Designing a nanobody against HspQ

The nanobody covers a patch of the bacterial heat shock protein HspQ where a helix bearing glutamate, tryptophan and valine lies near a strand and its adjoining loops. Every structure and outcome here comes from a computer model's assessment of the interface, not from measurement.

Target sequence: MTAATRFSVGELVHHRKFGYRGVIVGVDPVFAGSDEWYEAVARSRPPRDQPWYHVLVDGDTHSTYVAERHLEADTSGVQIEHPDLGRYFDRFVNGRYGRGTGSRIH

Starting nanobody: QVQLVESGGGMVQPGGSLRLSCAASGFTYDSISESWVRRAPGKGPEWVSDIYVDDDTAYYADSVKGRFTISRDNAKNTLYLQMNSLKPEDTALYYCVKTFIRNNIPLLSWGQGTQVTVSS

Residues are numbered sequentially along each chain, not by an antibody scheme. The binder's CDR2 loop faces the target's Ser34, Glu36 and Trp37, while CDR3 reaches from that helix to the stretch between Asp60 and Tyr65. Every mutation is in the binder, and each variant is compared with its parent, the best design so far.

What does Leu108→His do in CDR3? Predicted affinity falls sharply. Leucine rests against the target's Thr64 and Tyr65, and its backbone hydrogen-bonds to that of Ser63. With histidine the binder cannot be placed reliably, so a need for an aliphatic side chain here is only an inference.

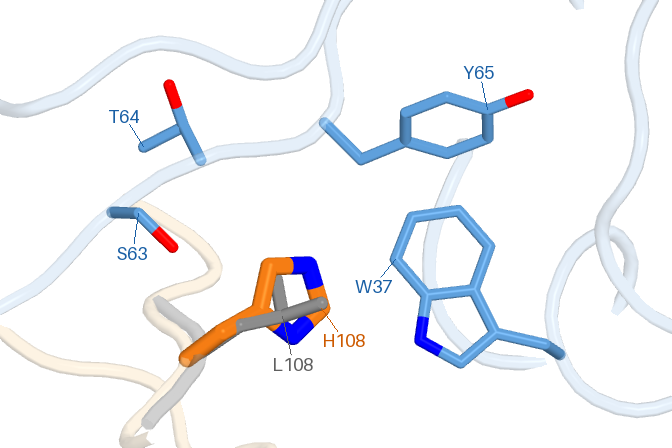
Leu108→His beside the target's Trp37, Ser63, Thr64 and Tyr65, with the old side chain gray, the new one orange and target residues blue. In every panel, a dashed line is a polar contact in that particular model; the text follows the consensus of the predictions, so the two can differ.

How does Pro106→Gln fare in the same loop? It is a much poorer predicted binder. Both residues touch the target's Val41, and glutamine adds a hydrogen bond to its backbone. That bond may not repay the cost of putting a flexible, polar side chain against a hydrophobic one.

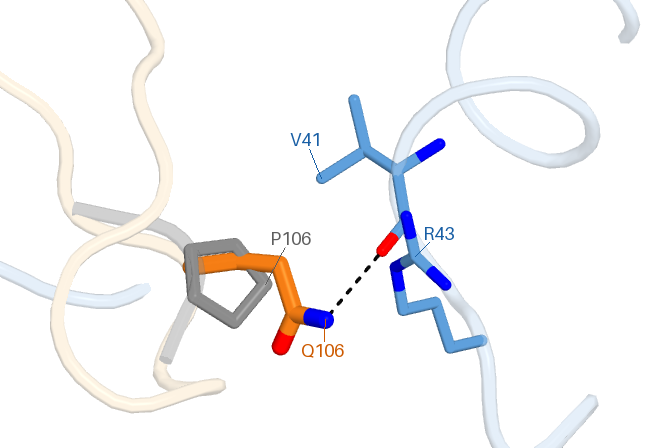
Pro106→Gln near the target's Val41 and Arg43.

What follows from Tyr59→His in CDR2? Predicted affinity hardly moves, and the parent stays. Tyrosine lies against the target's Ser34 and Glu36, whereas histidine touches Glu36 and hydrogen-bonds to it. Either ring seems adequate.

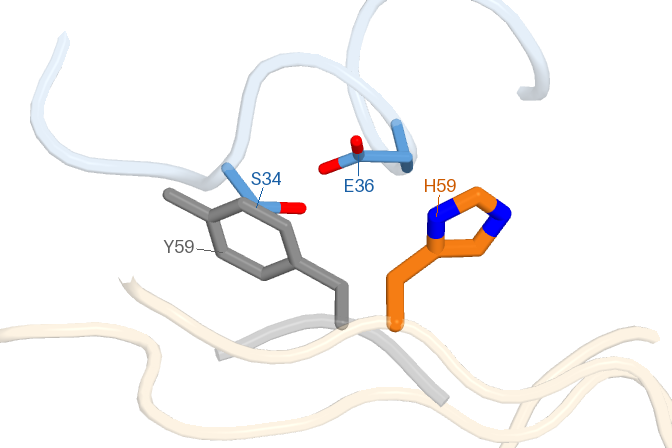
Tyr59→His with the target's Ser34 and Glu36.

What about Thr57→Lys, also in CDR2? Predicted affinity rises, and this variant becomes the parent. Neither residue holds a lasting contact with the target. Nearby, the binder's Tyr59 leaves the target's Ser34, and the binder's Asp50 nears the like-charged Glu36 of HspQ. These contacts do not explain the gain, though added positive charge might suit this acidic region from a distance.

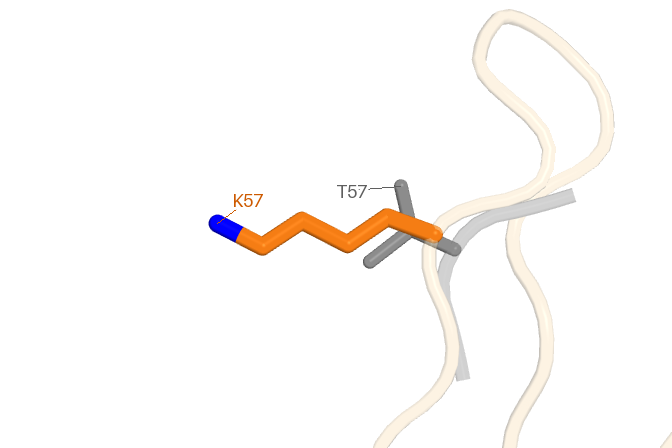
Thr57→Lys, with no target residue close enough to be drawn.

How does Leu108→Trp compare with that parent? It is a far poorer predicted binder. The parent's leucine fits against the target's Trp37 and Thr64 while its backbone bonds to Ser63. Tryptophan, like histidine, yields no trustworthy arrangement of the complex, suggesting that aromatic rings fit badly here.

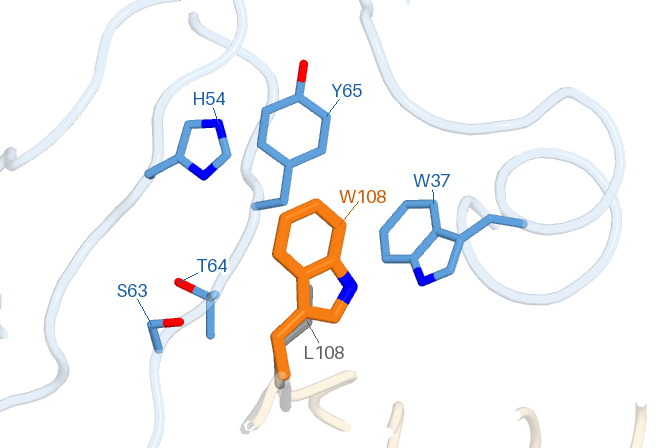
Leu108→Trp among the target's Trp37, His54, Ser63, Thr64 and Tyr65.

What happens with Asp50→Asn in CDR2? Predicted affinity falls steeply. Aspartate hydrogen-bonds to the target's Ser34, despite the negative Glu36 close by. Asparagine keeps no steady contact, and the binder also loses packing against the target's Asp28, His54 and Thr64. The carboxylate's hydrogen bond apparently outweighs any repulsion.

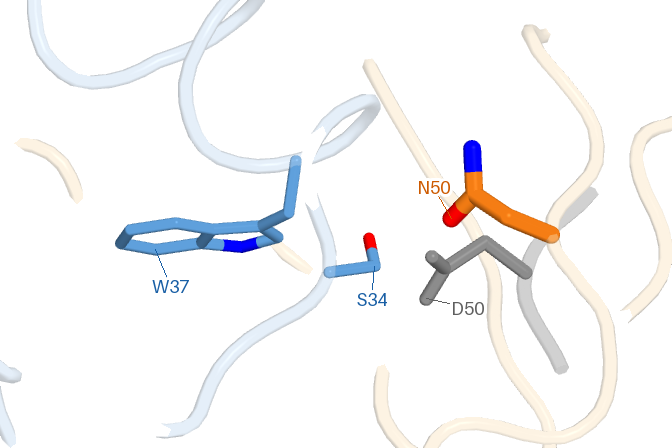
Asp50→Asn beside the target's Ser34 and Trp37.

What is the effect of Tyr52→Phe in CDR2? The variant is a better predicted binder and is carried forward. Tyrosine touches the target's Glu36 and hydrogen-bonds to the backbone of Glu36 and Trp37. Phenylalanine gives up those bonds and lies against Glu36 and Ala40. Without its hydroxyl, the ring may settle more comfortably on the helix.

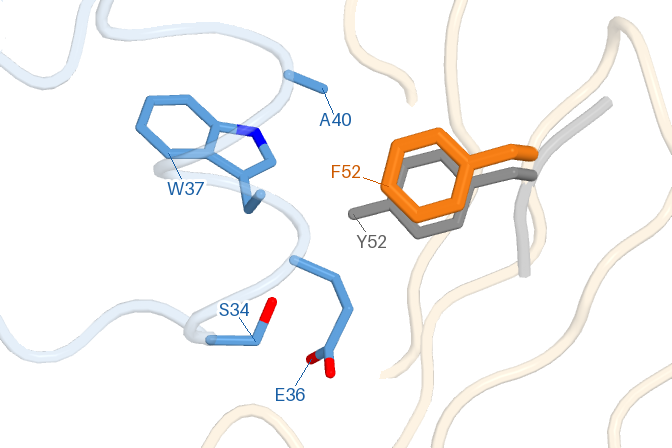
Tyr52→Phe with the target's Ser34, Glu36, Trp37 and Ala40.

What does Arg102→Lys do in CDR3? Predicted affinity is about unchanged, so arginine stays. Its salt bridge with the target's Asp60 dwindles to a glancing contact with lysine, which suggests that the bridge itself contributes little.

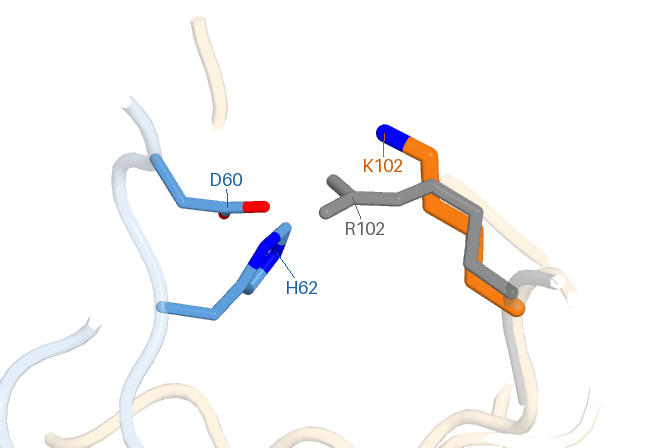
Arg102→Lys near the target's Asp60 and His62.

How does Pro106→Tyr fare? It is a comparable predicted binder, and proline is retained. Tyrosine preserves the contact with the target's Val41 and adds a hydrogen bond to Arg43. Given the glutamine result, a ring surface against the valine may matter more than proline's rigid backbone.

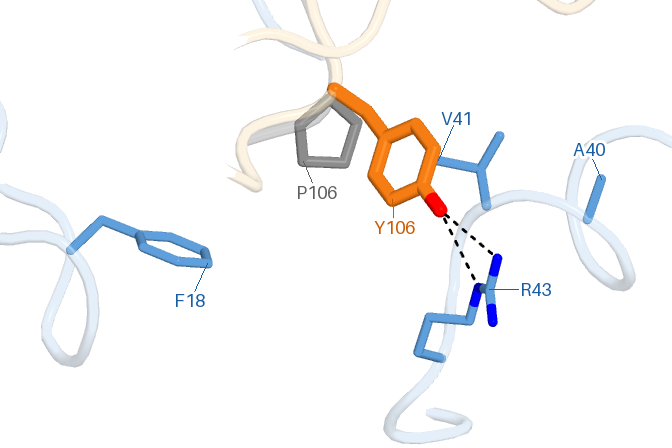
Pro106→Tyr among the target's Phe18, Ala40, Val41 and Arg43.

What follows from Phe52→Gly? Predicted affinity falls. Removing the ring ends this position's packing against the target's Glu36 and Ala40. The binder's Ile32 and Thr99 gain contact with the target's Val41, but apparently cannot make up for the uncovered helix surface.

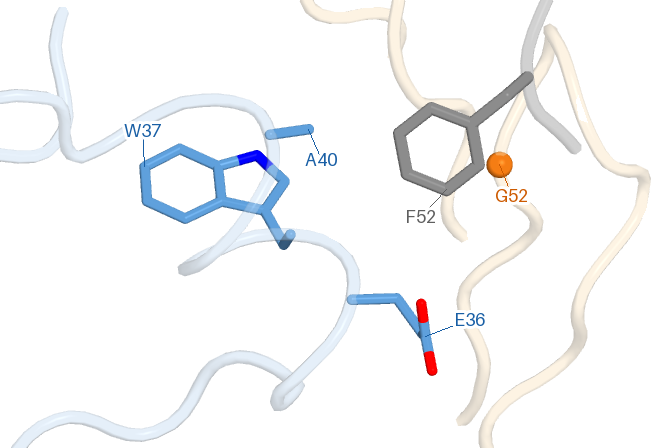
Phe52→Gly beside the target's Glu36, Trp37 and Ala40.

What about Thr99→Asn in CDR3? The result is a poorer predicted binder. Threonine hydrogen-bonds to the target's Trp37, while asparagine merely leans on it, and the binder's Trp47 and Leu108 lose touch with that tryptophan. Polarity alone seems insufficient without the geometry to make the bond.

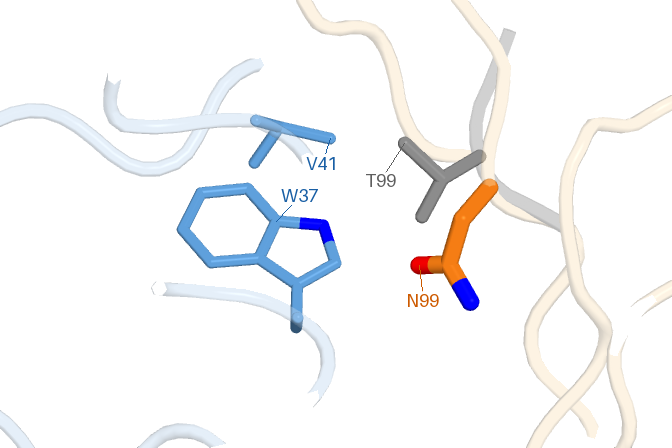
Thr99→Asn with the target's Trp37 and Val41.

What does Pro106→Gln do in a parent carrying Thr57→Lys + Tyr52→Phe? Predicted affinity falls again, though less severely. As before, glutamine keeps proline's contact with the target's Val41 and bonds to its backbone. The amide appears ill suited to this spot in both backgrounds.

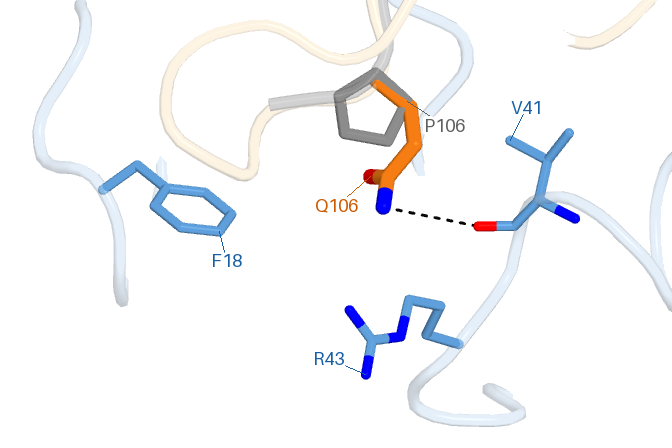
Pro106→Gln near the target's Phe18, Val41 and Arg43.

What happens with Thr99→Lys? There is a large fall in predicted affinity. Lysine touches the target's Trp37 but, like asparagine, lacks threonine's hydrogen bond to it. Housing a long, charged side chain beside the indole probably adds a further cost.

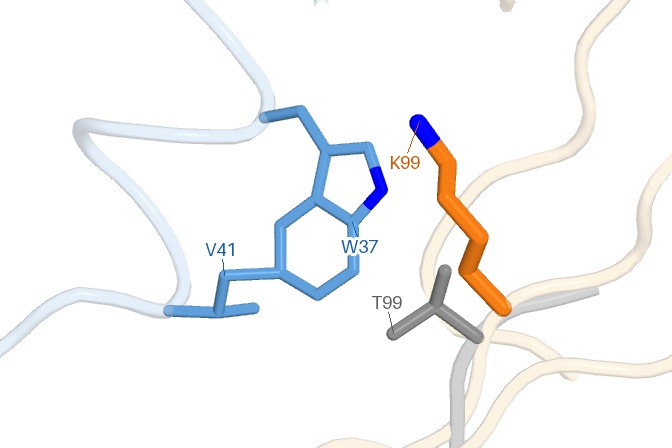
Thr99→Lys beside the target's Trp37 and Val41.

How does Leu107→Tyr in CDR3 compare with the parent? Predicted affinity holds level, and leucine stays. Leucine rests on the target's His62, while tyrosine also reaches Val57 and Thr64. There seems to be room for a larger side chain, but no reward for filling it.

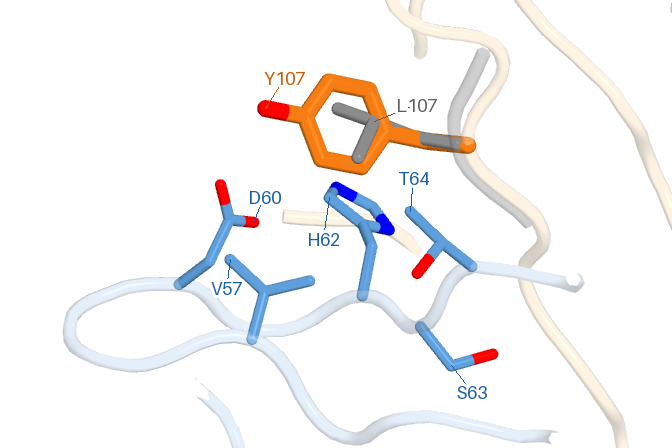
Leu107→Tyr among the target's Val57, His62 and Thr64.

What is the effect of Tyr59→Lys? It makes a poorer predicted binder. Lysine maintains the contact with the target's Glu36 and even forms a salt bridge with it. Since histidine is tolerated, a flat ring may serve better here than a flexible chain, whose charge is costly to take out of water.

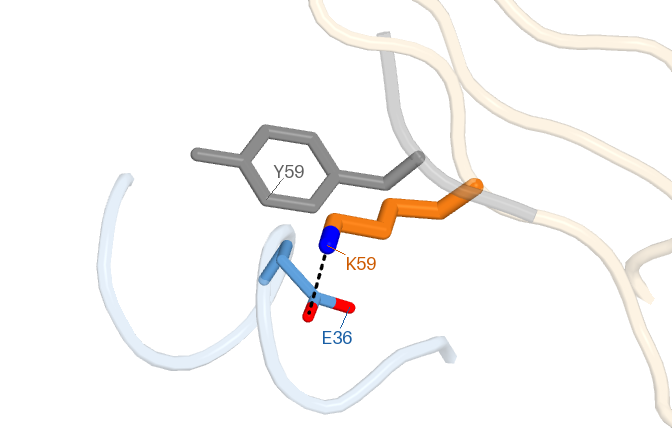
Tyr59→Lys next to the target's Glu36.

What follows from Leu107→His? Predicted affinity falls a long way. Histidine meets the target's His62 just as leucine does, and the small shifts elsewhere offer no clear explanation. Histidine may be too polar for a place where leucine and tyrosine both supply more hydrophobic surface.

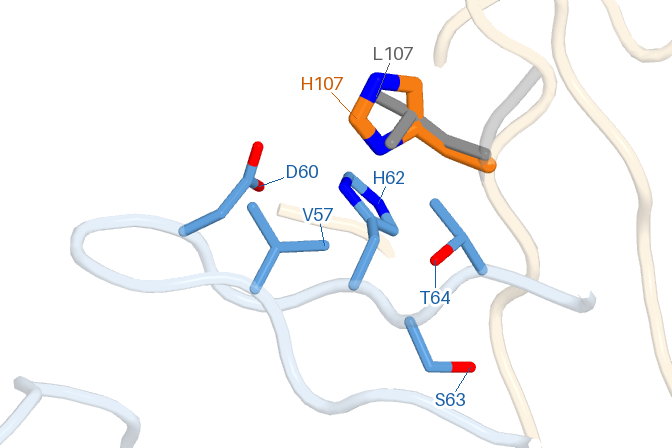
Leu107→His with the target's Val57, His62 and Thr64.

What does Ser33→Leu do in CDR1? Predicted affinity rises, and the mutation is kept. Serine only grazes the target's Trp37, whereas leucine packs against it. The binder's Thr99 also gains packing on that tryptophan, while its Leu108 loses it. A larger nonpolar side chain plausibly covers the indole better.

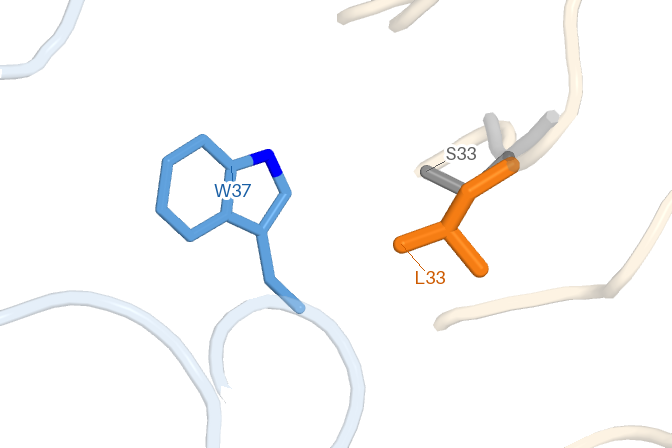
Ser33→Leu beside the target's Trp37.

The best design overall carries Ser33→Leu + Tyr52→Phe + Thr57→Lys. It is a far better predicted binder than the start, and its interface is modelled with confidence.

Final nanobody: QVQLVESGGGMVQPGGSLRLSCAASGFTYDSILESWVRRAPGKGPEWVSDIFVDDDKAYYADSVKGRFTISRDNAKNTLYLQMNSLKPEDTALYYCVKTFIRNNIPLLSWGQGTQVTVSS

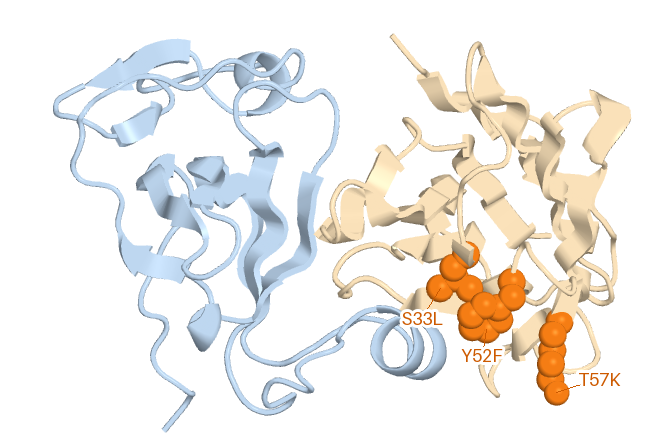
The whole final complex, with the target pale blue, the binder pale orange and the side chains that differ from the start as orange spheres.

So what does HspQ want from a binder? Around its helix, the predictions favor nonpolar packing supported by well-placed hydrogen bonds. The target's Trp37 is met by the binder's Leu33, Trp47 and a hydrogen-bonding Thr99. Phenylalanine at binder position 52 covers the target's Glu36 and Ala40, aspartate at 50 bonds to the target's Ser34, and a ring suits 59. Lysine is favored at 57 without direct contact. In CDR3, the predictions favor proline or tyrosine at 106, leucine or tyrosine at 107, and leucine at 108, where the backbone pairs with the target's Ser63. Position 102 accepts arginine or lysine.

The predictions argue against asparagine at binder position 50, glycine at 52, lysine at 59, asparagine or lysine at 99, glutamine at 106, histidine at 107, and histidine or tryptophan at 108. On this surface, a new hydrogen bond or salt bridge is no guarantee of higher predicted affinity.